The target is UPF0248 protein B6F84_01540 from Thermoprotei: MKIKEAINMIIWKYKDRKEDFQLVIRDRFVNEVEIPFKDIQRVDNNYIYLYNETIIPLHRVLRIKKGNITIWRRYST

The starting binder is a nanobody, numbered sequentially along its chain: QVQLQESGGGLVQPGGSLRLSCAASGSISGYFSVGWYRQAPGKQREQVATIYGPSAIYYADSVKGRFTISRDNAKNTVYLQMNSLKPEDTAVYYCNARKHPDADDEYDSWGQGTQVTVSS

All structures here are computed, and the effects on binding are estimates that have not been tested in the lab.

What does G30R+H100W do for the starting nanobody?

Prediction: A loss in binding, so the starting design remains the baseline. In CDR1, arginine only grazes the target, much as glycine does. In CDR3, tryptophan settles against target P57, where histidine has no steady partner. Meanwhile, binder Y31 loses its backbone hydrogen bond to target N52, and binder A56 leaves target I35. Those losses may outweigh the new contacts.

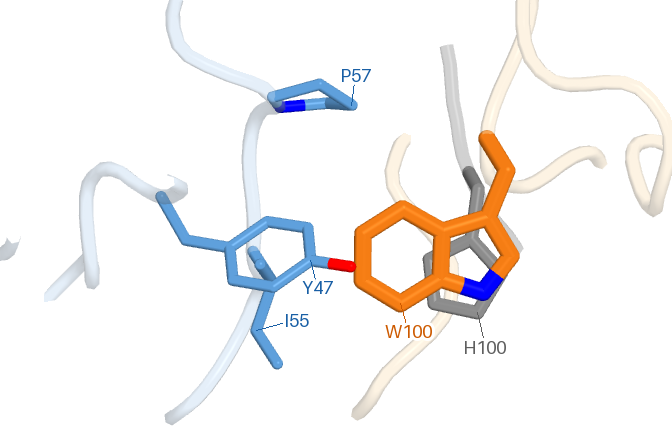
H100W near target Y47, I55 and P57, with the old binder laid onto the new pose, the old side chain gray, the new one orange and target residues blue. Only one of the repeated predictions is pictured each time, with dashes for its possible hydrogen bonds; a bond that most other predictions lack is treated as absent in the text.

How does S29L+D105N compare with the baseline?

Prediction: The pair is predicted to diminish binding. Binder D105 in CDR3 forms a salt bridge with target R28, which neutral asparagine cannot reproduce. In CDR1, position 29 loses its backbone hydrogen bond to target N52, although neighboring G30 picks one up. The missing charge is a plausible cause, but the two swaps are not separated.

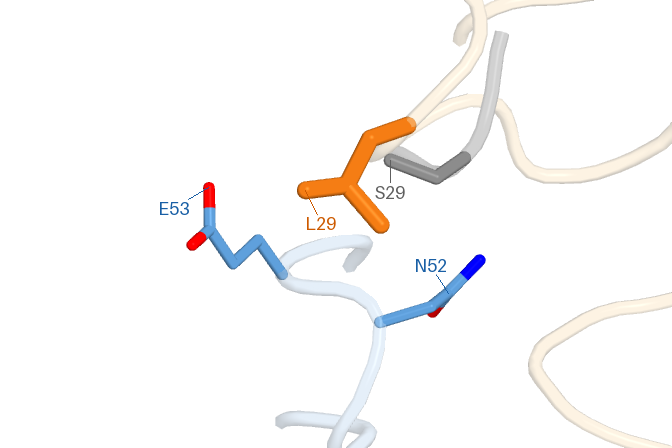
S29L beside target N52 and E53.

What happens with A56P+P101L+A103G?

Prediction: A large loss. Proline at CDR2 position 56 gives up alanine's contact with target I35. In CDR3, leucine still lies against target P57 and R60 but lacks the backbone hydrogen bond that P101 makes to R60. Binder Y52 also lets go of target D27. New backbone bonds, including one from G103 to target R28, apparently fail to compensate.

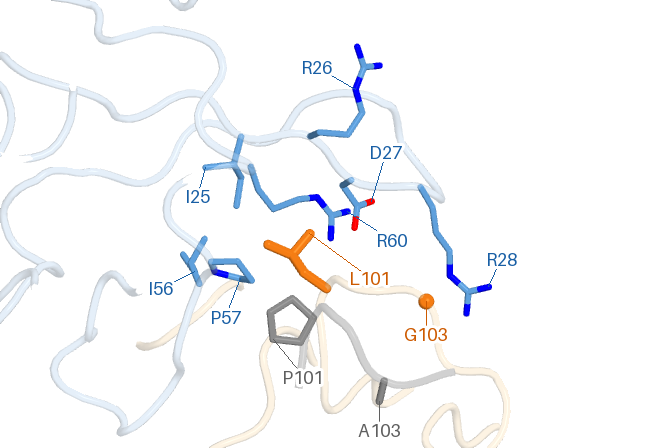
P101L and A103G among target residues including D27, R28, P57 and R60.

Where does G30S+F32H+Y58F take the design?

Prediction: Binding is expected to fall sharply. Binder F32 in CDR1 rests on target I25 and I56, an oily surface suited to a phenyl ring. The smaller, more polar histidine loses both contacts. S30 stays at the fringe, and F58 keeps tyrosine's contact with target V30, so F32H is the leading suspect, though it is not tested alone.

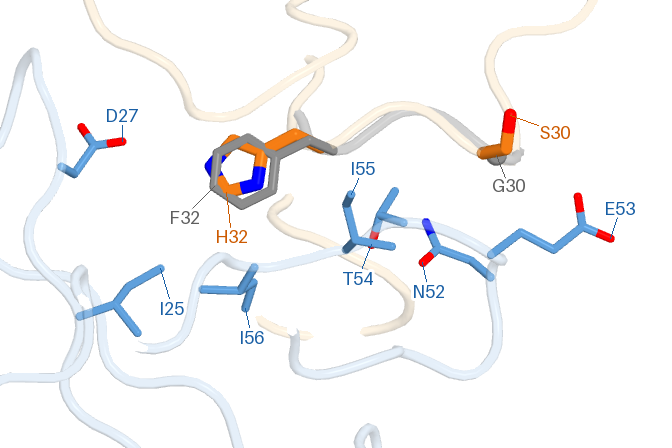
F32H and G30S with target I25, D27 and the stretch from N52 to I56.

What is the effect of S55A+P101A+D105H?

Prediction: This variant is predicted to diminish binding greatly. In CDR2, alanine removes the S55 hydroxyl, and the hydrogen bonds to target K38 and D39 disappear. A101 keeps the backbone bond to target R60 but loses proline's packing. H105 still touches target R28 without a salt bridge, and binder D102 loses its bridge to R60. The cost may be spread over all these sites.

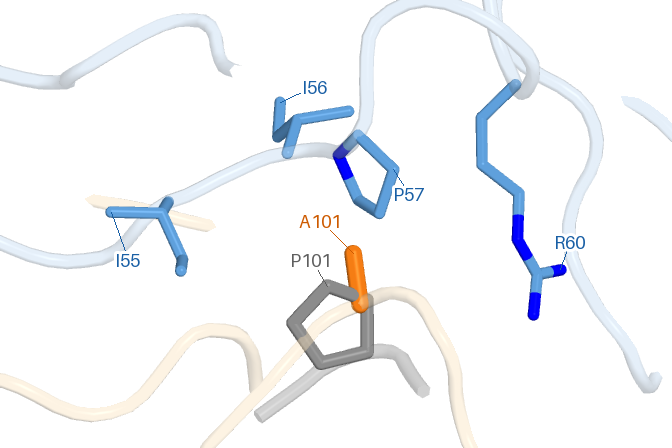
P101A next to target I55, I56, P57 and R60.

How does A56L+D104A fare?

Prediction: A loss. Leucine meets target I35 just as alanine does, so its extra bulk finds no new partner. Binder D104 only brushes target R28, and A104 has no steady contact. Binder P101 also stops packing against target R60, but these small changes offer no clear explanation.

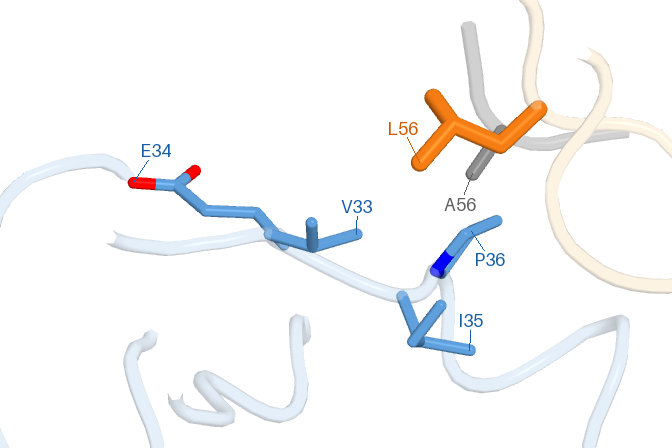
A56L alongside target V33, E34, I35 and P36.

What does H100W do on its own?

Prediction: The swap is predicted to diminish binding. Histidine has no steady contact here, and tryptophan merely skims target I55. Several existing contacts slip, including binder P101 against target R60 and binder A56 against target I35. In this setting, the large ring seems to disturb the interface without finding a place in it.

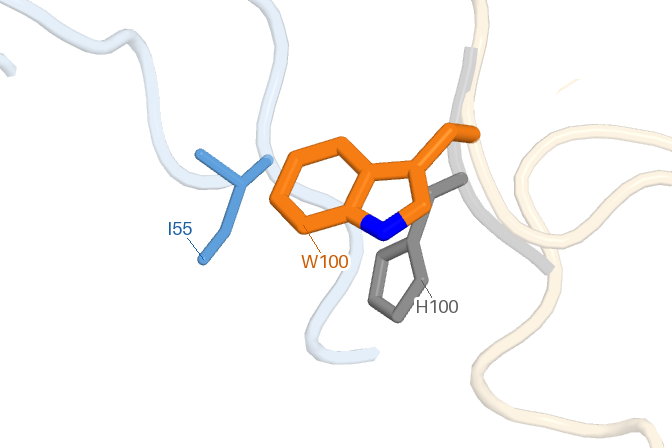
H100W with target I55.

What follows from D102N?

Prediction: Modeled binding weakens. Binder D102 in CDR3 makes a salt bridge with target R60. Asparagine is nearly the same size but uncharged, and it makes only glancing contact with target R28 and R60. Neighboring P101 loses its packing on R60 too. With shape so little changed, the charge appears to help hold this loop in its starting pose.

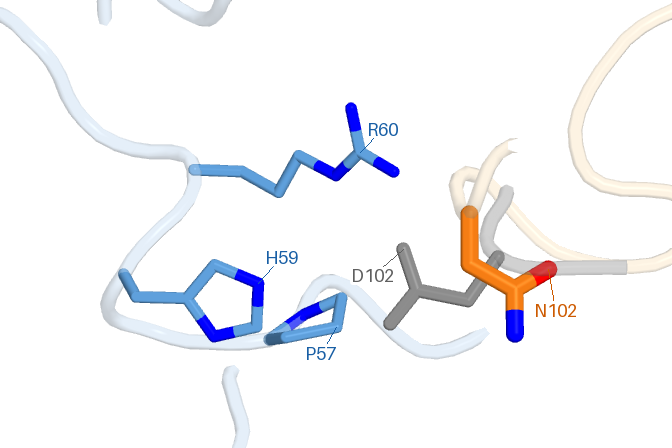
D102N near target P57, H59 and R60.

How does the nanobody respond to P101G?

Prediction: A gain, and this variant becomes the baseline. Glycine gives up proline's packing against target I55, P57 and R60, yet keeps the backbone hydrogen bond to R60. The pose shifts: CDR1 trades its backbone bonds to target N52 for bonds from S29 and G30 to target E53, and binder S55 loses its bond to target K38.

Proline restricts the backbone, while glycine allows many conformations. That freedom may let the nanobody settle into a better overall fit.

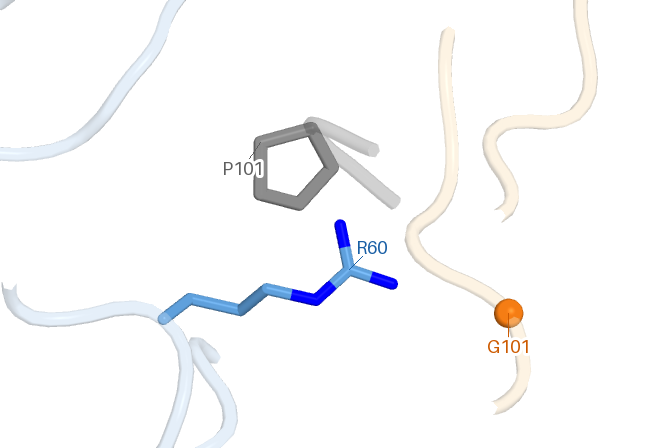
P101G beside target R60, with the old binder laid onto the new pose.

With G101 in place, what does S29D+G30P+D104S bring?

Prediction: A steep loss in binding. D29 loses serine's hydrogen bond to target E53, and the two acids may repel. P30 reaches target I55, but the backbone bond to E53 is gone, possibly because proline is rigid and has no amide hydrogen to donate. Framework N73 also loses its bonds to target N52 and E53. S104 gives up only a faint contact with target R60, which points toward the CDR1 swaps.

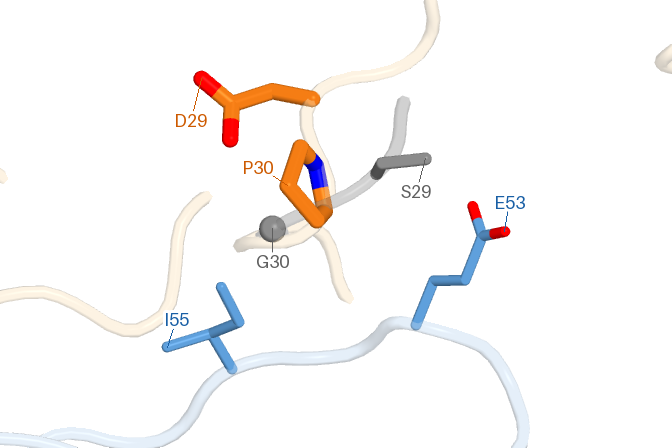
G30P and S29D with target E53 and I55.

What does H100W do next to G101?

Prediction: It is predicted to diminish binding. In the shifted pose, binder H100 already leans on target P57 and R60, and tryptophan adds I56. However, binder G30 loses its backbone bond to target E53, and binder Y52 loses one to target T54. The extra local packing seems to come at the expense of the fit elsewhere.

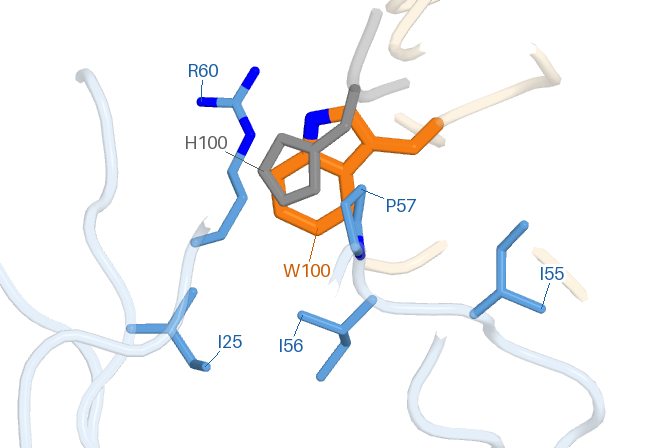
H100W among target I25, I55, I56, P57 and R60.

How does Y52F+D104E change things?

Prediction: The pair is predicted to boost binding, and both swaps join the baseline. Without its hydroxyl, CDR2 residue 52 loses a hydrogen bond to target D27, but the ring stays against D27 and V33 and adds V30. In CDR3, the longer glutamate forms a salt bridge with target R60, which aspartate hardly reaches.

Binder F32 also gains target I35 and L50, and framework Q47 meets target V30. Broader nonpolar packing and the new charge pair could each contribute.

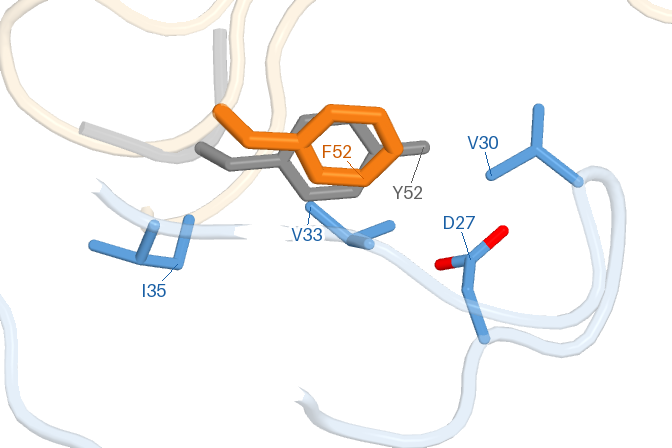
Y52F with target D27, V30, V33 and I35.

What comes of A103G?

Prediction: Essentially no change, so the baseline keeps A103. Alanine's backbone hydrogen bonds to target H59 and R60, and glycine retains only the bond to H59. Neither the methyl group nor the second bond appears decisive at this CDR3 position.

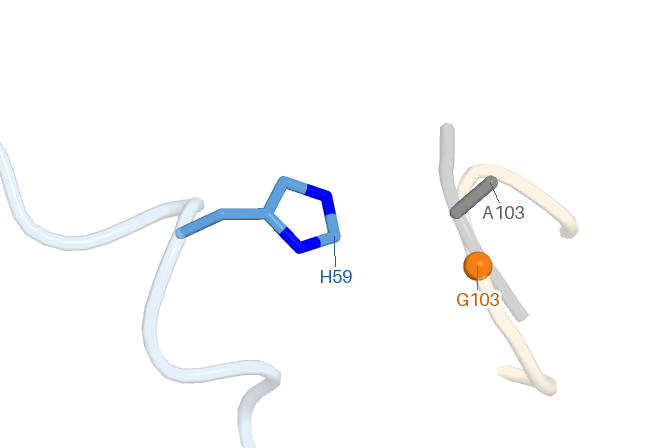
A103G beside target H59.

Where does H100W+D102F+D108E lead?

Prediction: To a gain in binding, with all three CDR3 swaps carried forward. W100 spreads across target I25, I55, I56, P57 and R60, whereas histidine packs against only I56 and P57 and bonds to the I55 backbone. Binder D102 has only faint contacts by now, so there is no salt bridge to sacrifice, and phenylalanine finds a nonpolar surface on target Y47, Y49 and I55. E108 preserves the bridge to target R28, while binder E106 takes over the R60 bridge from E104.

H100W alone is a predicted loss on both earlier baselines. It may need these new neighbors, or the other swaps may supply the gain.

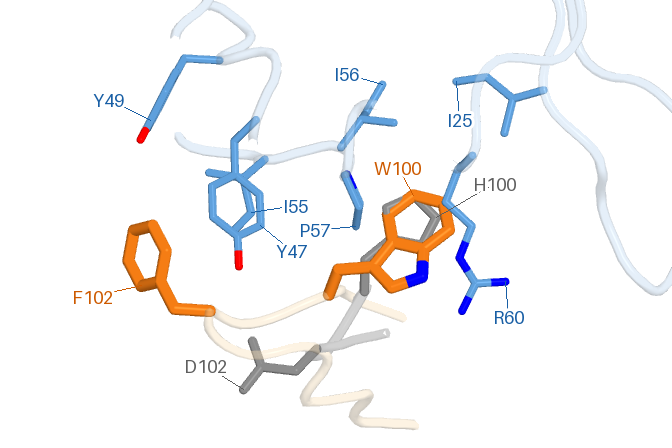
H100W and D102F with target residues including Y47, Y49, I55, I56 and P57.

What about E104N?

Prediction: Binding is expected to hold about level, and E104 stays. Glutamate lies against target H59 and hydrogen bonds to it, while asparagine only skirts target Y47 and H59. With binder E106 now paired to target R60, the charge at 104 seems dispensable.

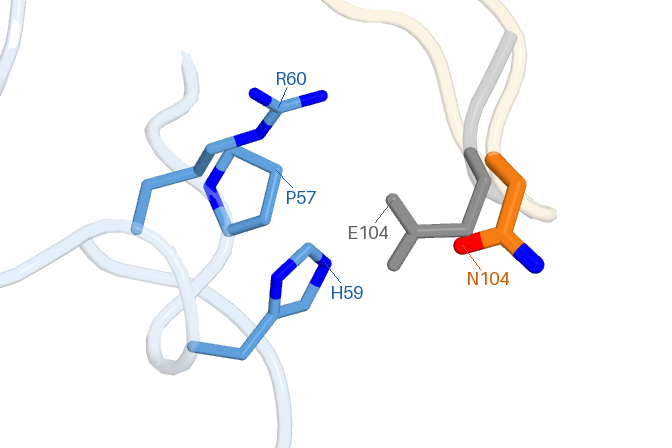
E104N near target P57, H59 and R60.

How does F32Q+F52R+E108D turn out?

Prediction: A large loss. The variant cannot be placed reliably on the target, so its contacts are unknown. In the baseline, F32 touches target I25, I35, L50, T54 and I56, and F52 covers target D27, V30 and V33. Putting polar or charged side chains on these mostly oily patches probably undermines the interface. E108D is a less likely cause, since aspartate there bridges to target R28 in earlier designs.

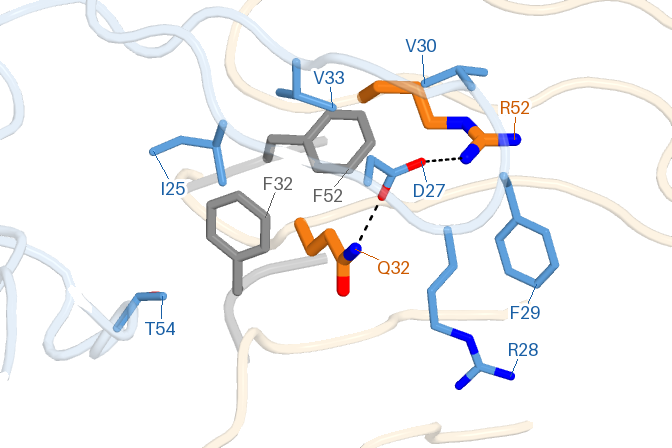
F32Q and F52R with target residues including I25, D27, V30, V33 and T54.

What does R98D do to the baseline?

Prediction: Computed binding drops steeply. Binder R98 in CDR3 forms a salt bridge with target D27 and rests on target F29, despite sitting near the positive R28. Aspartate removes that like-charge pairing but scarcely engages R28, and it loses both other contacts. Binder F32 also comes away from target I35 and L50. The bridge and packing appear to be worth much more than the repulsion costs.

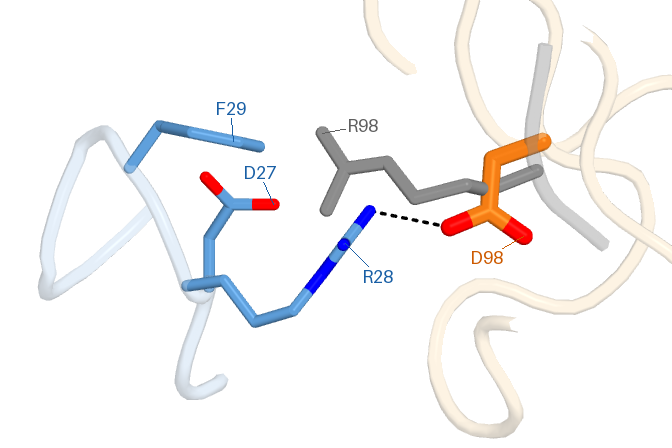
R98D beside target D27, R28 and F29.

The best design overall carries Y52F+H100W+P101G+D102F+D104E+D108E. Its interface is modeled with confidence, and it is predicted to bind far better than the starting nanobody.

Its sequence is: QVQLQESGGGLVQPGGSLRLSCAASGSISGYFSVGWYRQAPGKQREQVATIFGPSAIYYADSVKGRFTISRDNAKNTVYLQMNSLKPEDTAVYYCNARKWGFAEDEYESWGQGTQVTVSS

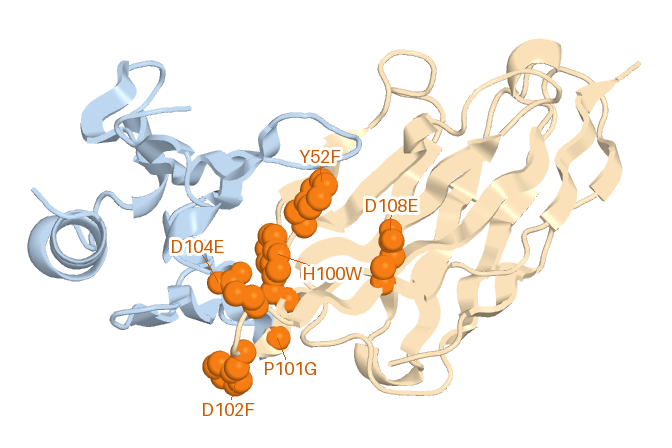
The whole final complex, with the target pale blue, the binder pale orange and side chains that differ from the start as orange spheres.

The predictions favor a binder that covers this target's nonpolar patches with aromatic rings: F32 against target I25, I35, L50 and I56, and F52 against target V30 and V33. In CDR3, they favor a flexible G101, flanked in the best combination by W100 and F102, which together span target Y47, Y49 and I55 through P57.

Around those rings, the favored design matches polar partners. Binder R98 pairs with target D27, acidic side chains at 108 and 106 meet target R28 and R60, and small hydroxyl side chains at 29 and 55 bond to target E53 and to K38 and D39, respectively. Positions 103 and 104 look more tolerant.

The predictions argue against reversing the charge at 98 or adding tryptophan at 100 alone. With less certainty, because the swaps come in groups, they also discourage polar replacements for F32, arginine at 52, and an acid at 29 or proline at 30 beside target E53.